# Mutations in a minibinder modelled against FlhD

The starting design was a 69-residue minibinder with four helices, and it could not be placed with confidence anywhere on its target, the flagellar transcriptional regulator FlhD. Structures and binding changes alike were computed, not measured in the laboratory.

Target sequence: MSATSEMLAEINEVNLSYLLLAQRLLREDKAMGMFRMGISEELADVLANLTLAQTVKLAASNQMLCRFRFDDHALLSSLADKGRSSAVSHAHSAILMAGQPVESLR

Starting design: SREALIEKYAKGIVRARERGDYLEANLTILKMNKEEAEETVEEIFENFDSKKAKDFLRENRGHIEYLFQ

Each variant was made from the best design so far and compared with it. Residues belong to the binder unless assigned to the target.

## Glu42 to Lys and His63 to Phe

Glu42 in helix 3 became Lys and His63 in helix 4 became Phe. Without a reliable starting pose, neither had identifiable contacts. The binder's predicted grip was loosened, and the starting design was kept. The variant's placement was also uncertain, so no contact explained the loss.

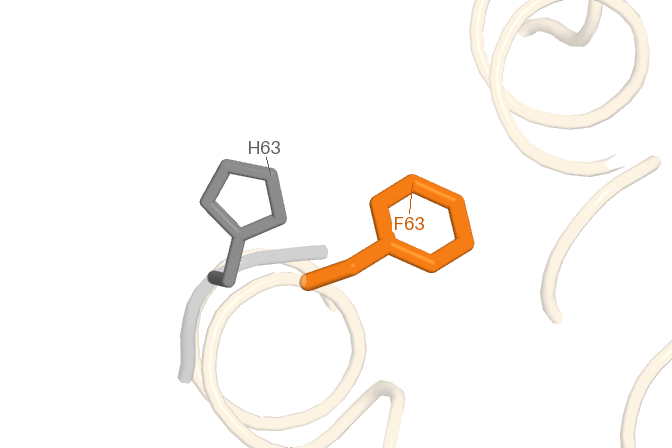
His63 to Phe is shown with the old side chain gray and the new one orange, and target residues, blue in the close-ups, are too distant to appear. Each close-up shows one of several predicted models, with close polar atoms joined by dashes; a bond that most other predictions lack is treated as absent in the text.

## Leu27 to Glu and Leu67 to Arg

Leu27 in helix 2 became Glu and Leu67 in helix 4 became Arg, replacing two hydrophobic side chains whose partners were unknown. On this prediction, the pair would weaken binding, and it was dropped. The charges may have spoiled a nonpolar surface, though no dependable pose showed this.

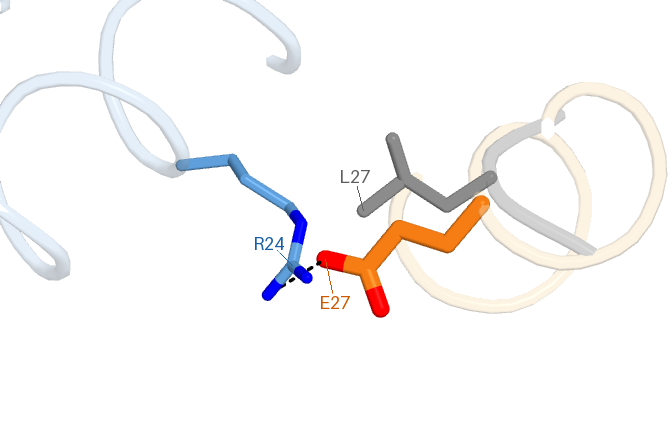
Leu27 to Glu is overlaid near target Arg24.

## Glu3 to Lys and Asp21 to Leu

Glu3 in helix 1 became Lys and Asp21 in the following loop became Leu, removing two negative charges. The computed effect was unfavorable for binding, and neither mutation was retained. No interface emerged to suggest why.

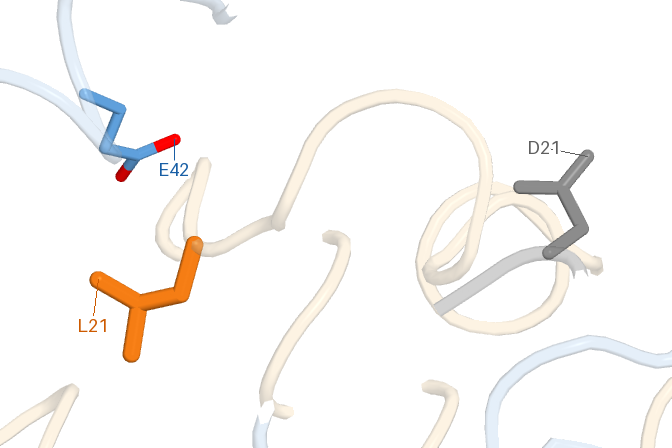
Asp21 to Leu is overlaid near target Glu42.

## Glu3 to Lys and His63 to Phe

The charge reversal Glu3 to Lys was combined with His63 to Phe. The modelled hold on the target loosened, and the starting design remained the best. The variant's contacts were too uncertain to interpret.

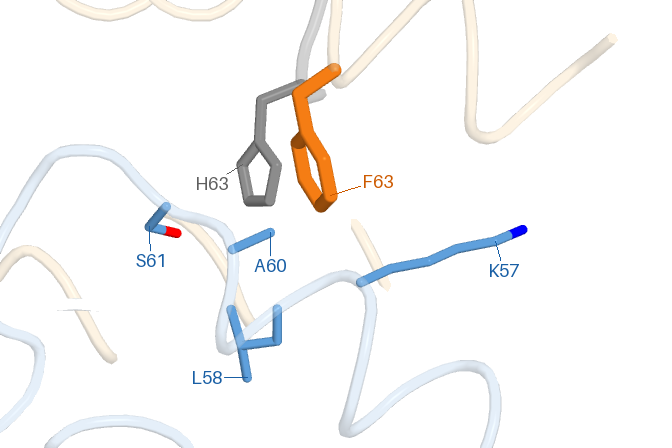
His63 to Phe is shown with target Lys57, Leu58, Ala60 and Ser61.

## Leu23 to Phe and Leu30 to Ser

Within helix 2, Leu23 became a bulkier Phe and Leu30 a small, polar Ser. Binding was predicted to be weaker, and the variant was set aside. It found no settled position from which to infer a cause.

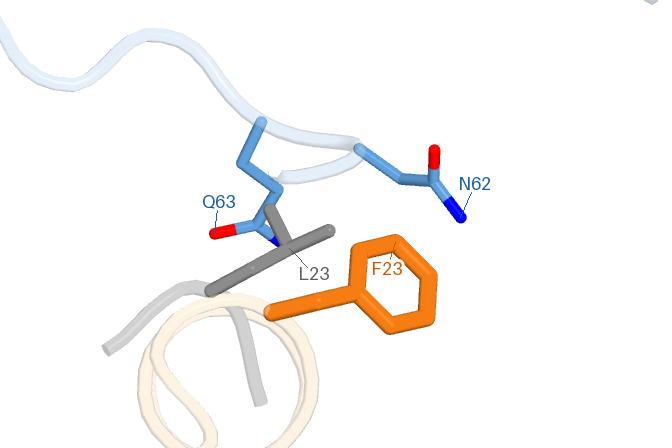
Leu23 to Phe is overlaid near target Asn62 and Gln63.

## Lys8 to Ile and Tyr22 to Gln

Lys8 to Ile removed a charge from helix 1, while Tyr22 to Gln removed a ring from helix 2. The predicted effect was unfavorable, and both were discarded. The binding site remained undefined.

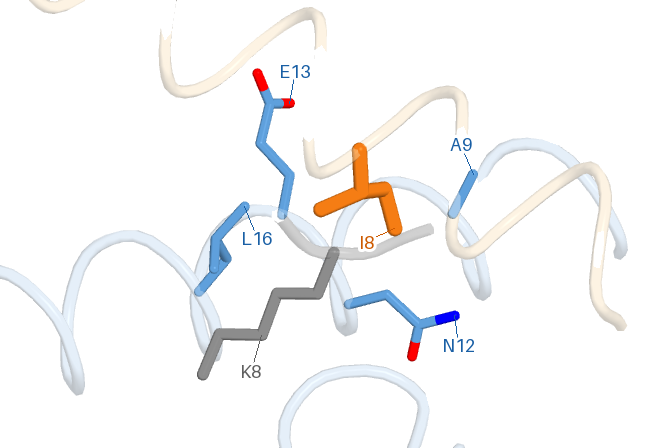
Lys8 to Ile is overlaid near target Ala9, Asn12, Glu13 and Leu16.

## Leu23 to Pro and His63 to Phe

The binder was altered by Leu23 to Pro and His63 to Phe. Its predicted grip slackened, so the starting design stayed. Proline lacks a backbone amide hydrogen and may have disturbed helix 2, but there was no reliable complex to support that inference.

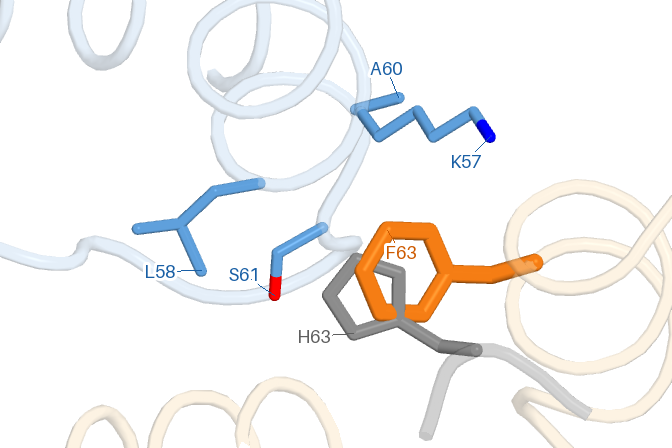
His63 to Phe appears beside target Lys57, Leu58, Ala60 and Ser61.

## Glu38 to Asp and Glu65 to Asp

Glu38 in helix 3 and Glu65 in helix 4 were each shortened to Asp, preserving their charge. As modelled, this would weaken binding, and it was not carried forward. The pose stayed unresolved, although aspartate's lower helix propensity offered a possible cause.

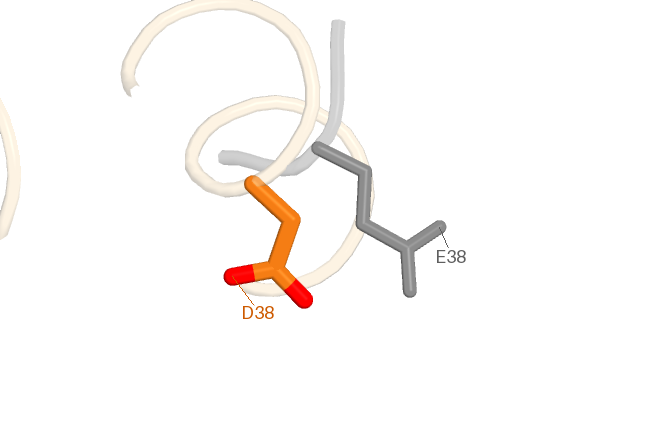
Glu38 to Asp is shown with no target residue close enough to draw.

## Asn26 to Tyr and Leu30 to Trp

Asn26 to Tyr and Leu30 to Trp placed two large aromatic side chains one turn apart on helix 2. The computed effect was unfavorable, and the starting design was again kept. No trustworthy contacts were available to explain it.

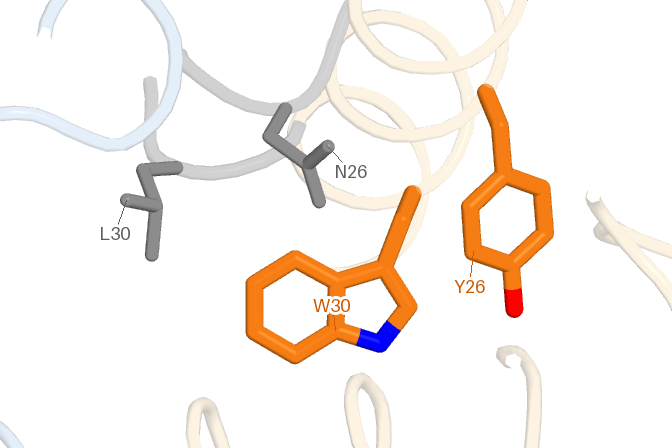
Asn26 to Tyr and Leu30 to Trp are shown with no target residue within drawing range.

## Asn26 to Tyr and His63 to Phe

Asn26 became Tyr and His63 became Phe, replacing two polar residues with no established partners. The predicted grip was greatly tightened, and this variant became the best design so far.

The binder now adopted a well-defined pose. Tyr26 lay against target Leu58 and Leu65, while Phe63 rested on target Lys57, Leu58, Ala60 and Ser61. Rings from separate helices thus converged on target Leu58, probably burying a shared hydrophobic patch. Each mutation had appeared before in weaker-predicted variants, so the rings may have needed each other, or their earlier companions may have masked a benefit. Neither could be credited alone.

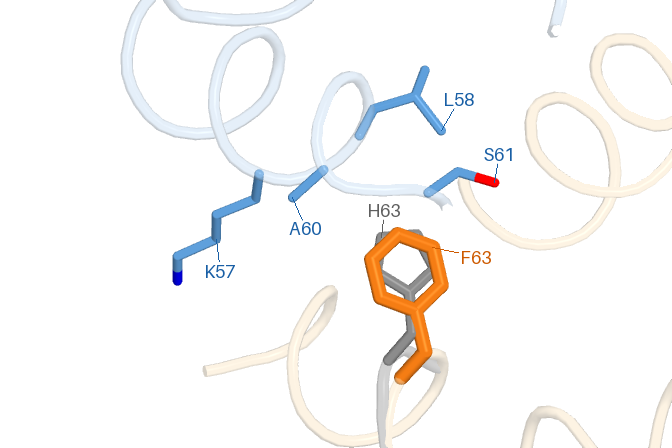
His63 to Phe is shown among target Lys57, Leu58, Ala60 and Ser61.

## Arg19 to Lys and Asp21 to Leu

Arg19, which made a backbone hydrogen bond to target Arg67, became Lys. Asp21, which lay against the same arginine and formed a salt bridge with it, became Leu. On this prediction, binding would be much weaker, and the variant was rejected. Its pose was no longer dependable, possibly because the polar contacts around target Arg67 had been disturbed.

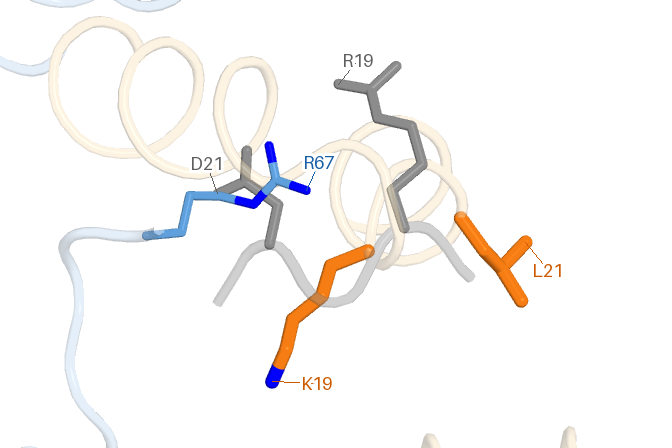
Arg19 to Lys and Asp21 to Leu are overlaid beside target Arg67.

## Asp21 to Leu and Glu43 to Tyr

Asp21, the salt-bridge partner of target Arg67, again became Leu. Glu43 in helix 3, which had no consistent target contact, became Tyr. The predicted effect was favorable, and both mutations were carried forward in the new best design so far.

Leu21 rested against target Arg67, and Glu24 took over the salt bridge. The Arg19 hydrogen bond was lost, as was a contact between Leu30 and target Leu50. Tyr43 formed no lasting contact with the target. Leucine may have covered the arginine's aliphatic stem while Glu24 met its charge, but an indirect contribution from Tyr43 could not be excluded. Asp21 to Leu had also accompanied predicted losses, so any benefit seemed to depend on context.

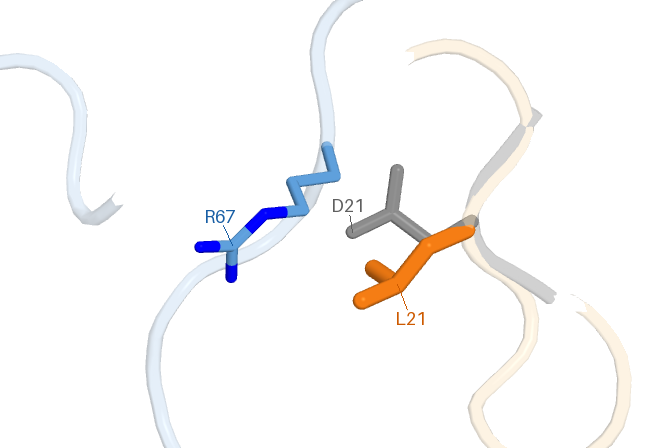
Asp21 to Leu is shown beside target Arg67.

## Tyr22 to Thr and Leu23 to Arg

Tyr22, which touched target Gln63, became Thr, and Leu23, which touched target Leu65, became Arg. The modelled grip was greatly loosened, and neither was kept. The binder lost its defined placement, plausibly because a smaller side chain and a charged one fitted this partly hydrophobic target loop poorly.

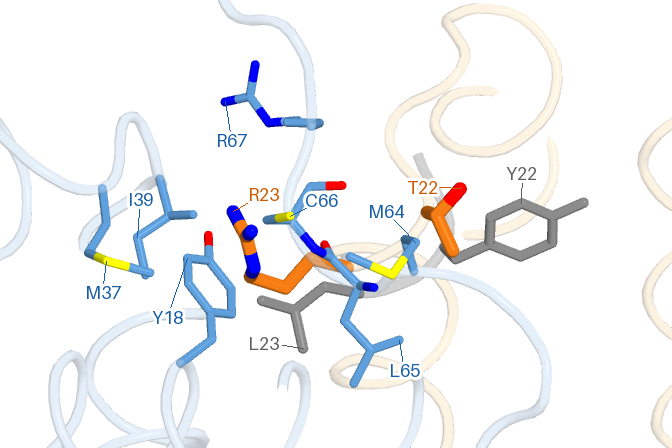
Tyr22 to Thr and Leu23 to Arg are overlaid near target residues including Tyr18, Ile39, Met64, Leu65 and Arg67.

## Lys31 to Val and Phe63 to Ile

Lys31, which lay along target Glu42 and Val46 and formed a salt bridge with the glutamate, became Val. Phe63, seated on the patch around target Leu58, became Ile. Binding was predicted to be far weaker, and the variant was dropped. No reliable pose remained. Valine could not supply the charge, nor isoleucine the flat ring, and either loss may have been responsible.

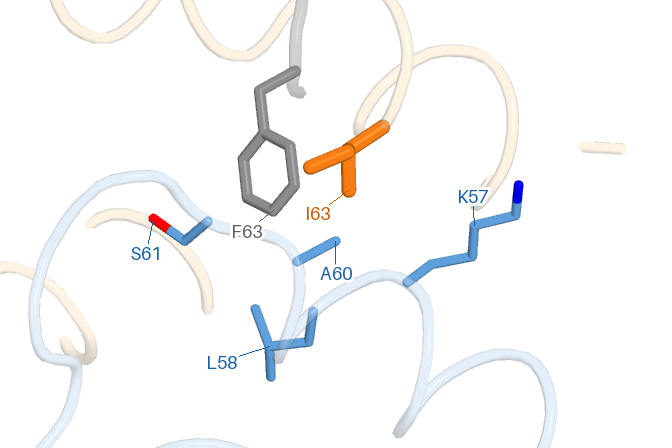
Phe63 to Ile is shown with target Lys57, Leu58, Ala60 and Ser61.

## Phe63 to Val and Leu67 to Gly

Phe63 and Leu67, which both contacted target Lys57 and Leu58, became Val and Gly respectively. The computed effect was strongly unfavorable, and the pair was discarded.

Neither new residue stayed in touch with the target, and Tyr66 lost its contact with target Lys57. New contacts from Tyr26 to target Ser61 and from Phe68 to target Gln54 and Lys57 did not compensate. Helix 4 had probably lost the bulk that seated it, and glycine may also have destabilized it.

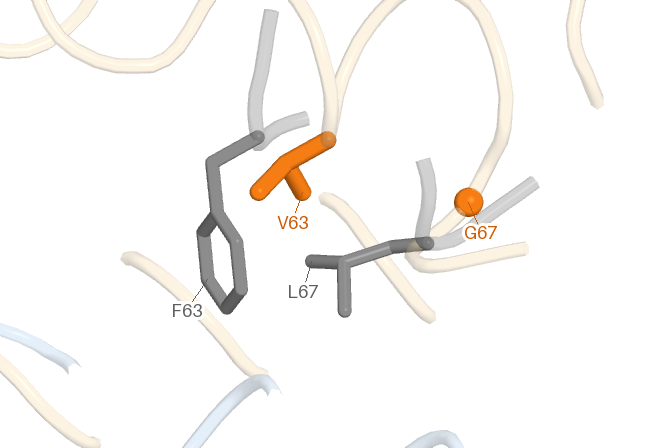
Phe63 to Val and Leu67 to Gly are shown with no target residue near enough to draw.

## Tyr26 to Asn and Lys31 to Met

Tyr26, which covered target Leu58 and Leu65, reverted to Asn. Lys31, the partner of target Glu42 and Val46, became Met. The predicted hold loosened sharply, and the best design so far was unchanged. The pose became uncertain despite the presence of Phe63. This fitted a need for both rings, although the missing salt bridge could also have explained it.

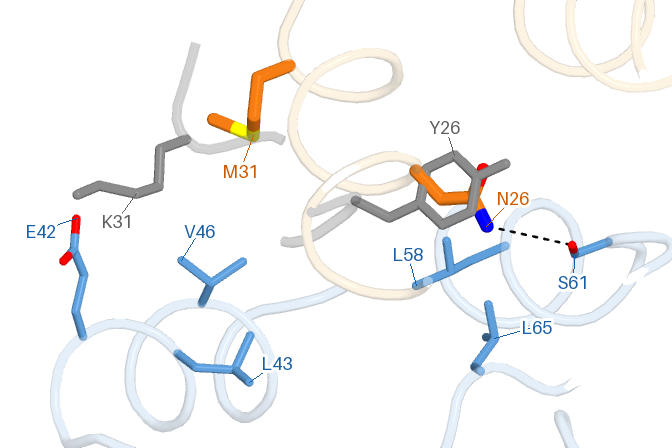
Tyr26 to Asn and Lys31 to Met are shown with target Glu42, Leu43, Val46, Leu58, Ser61 and Leu65.

## Glu24 to Tyr and Tyr66 to Glu

Glu24, which touched target Leu43 and paired with target Arg67, became Tyr. Tyr66, which rested on target Lys57, became Glu. On this prediction, binding would be much weaker, and the variant was not retained.

Tyr24 contacted target Ile39 and Leu43 but could not form the salt bridge, while Glu66 only grazed target Lys57 despite their opposite charges. The added nonpolar contact apparently failed to offset what the two positions had lost.

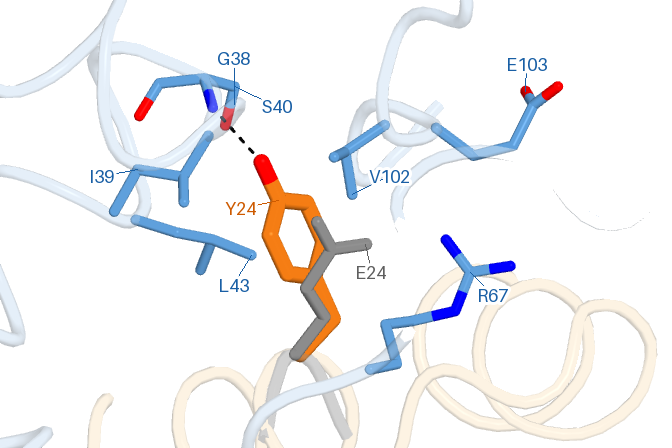
Glu24 to Tyr is shown near target residues including Gly38, Ile39, Ser40, Leu43 and Arg67.

## Leu27 to Ala and Phe63 to Gly

Leu27, nestled against target Leu43, Val46 and Leu47, became Ala. Phe63, on the patch around target Leu58, became Gly. The predicted effect was strongly unfavorable, and both were rejected. The binder could no longer be placed reliably, probably because hydrophobic bulk had been stripped from both contacting helices at once.

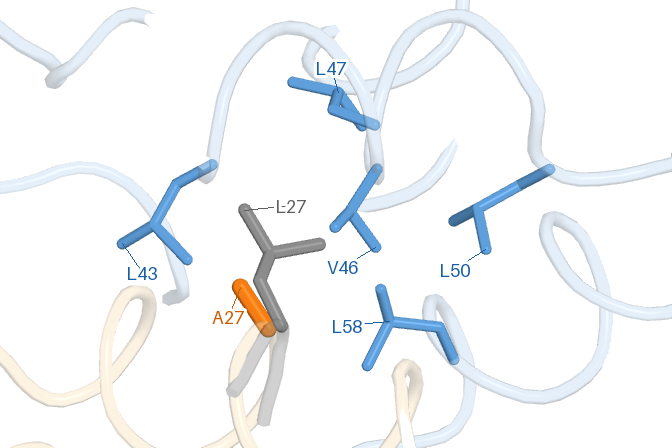
Leu27 to Ala is overlaid near target Leu43, Val46, Leu47, Leu50 and Leu58.

## The final design

The best design overall carried Asp21 to Leu, Asn26 to Tyr, Glu43 to Tyr and His63 to Phe. It was predicted to bind far better than the starting design, through a confidently modelled interface.

Final sequence: SREALIEKYAKGIVRARERGLYLEAYLTILKMNKEEAEETVEYIFENFDSKKAKDFLRENRGFIEYLFQ

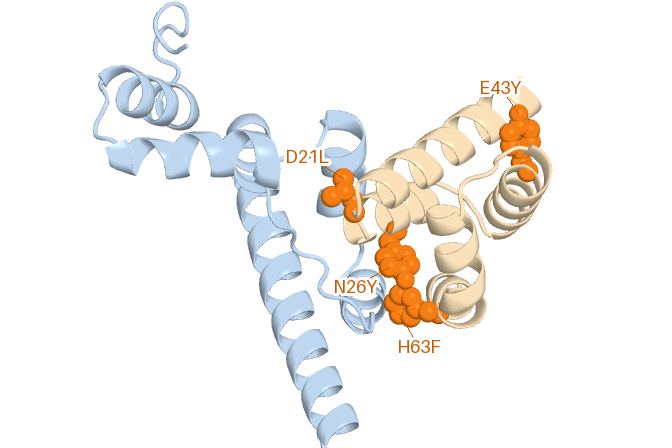
The whole complex is shown with the target pale blue, the binder pale orange and the side chains that differ from the start as orange spheres.

## What the predictions favored against FlhD

The predictions favored a hydrophobic face formed by binder helices 2 and 4. Aromatic rings at positions 26 and 63 met over target Leu58, supported by Leu67. Leu27 covered target Leu43, Val46 and Leu47, while Tyr22 and Leu23 lay against target Gln63 and Leu65 respectively.

Complementary charges bordered this face. Lys8 and Lys31 paired with target Glu42, and Glu24 paired with target Arg67, with Leu21 alongside. Target Lys57 received packing from Tyr66 and a backbone hydrogen bond from Gln69.

Because mutations came in pairs, the needs of individual positions remained inferences. The predictions disfavored variants that shrank the side chains at 26, 27, 63 or 67, placed charges at the packing positions 23 or 66, or removed the charges at 24 or 31. They favored keeping both central rings, the leucines around them and the salt bridges at the rim.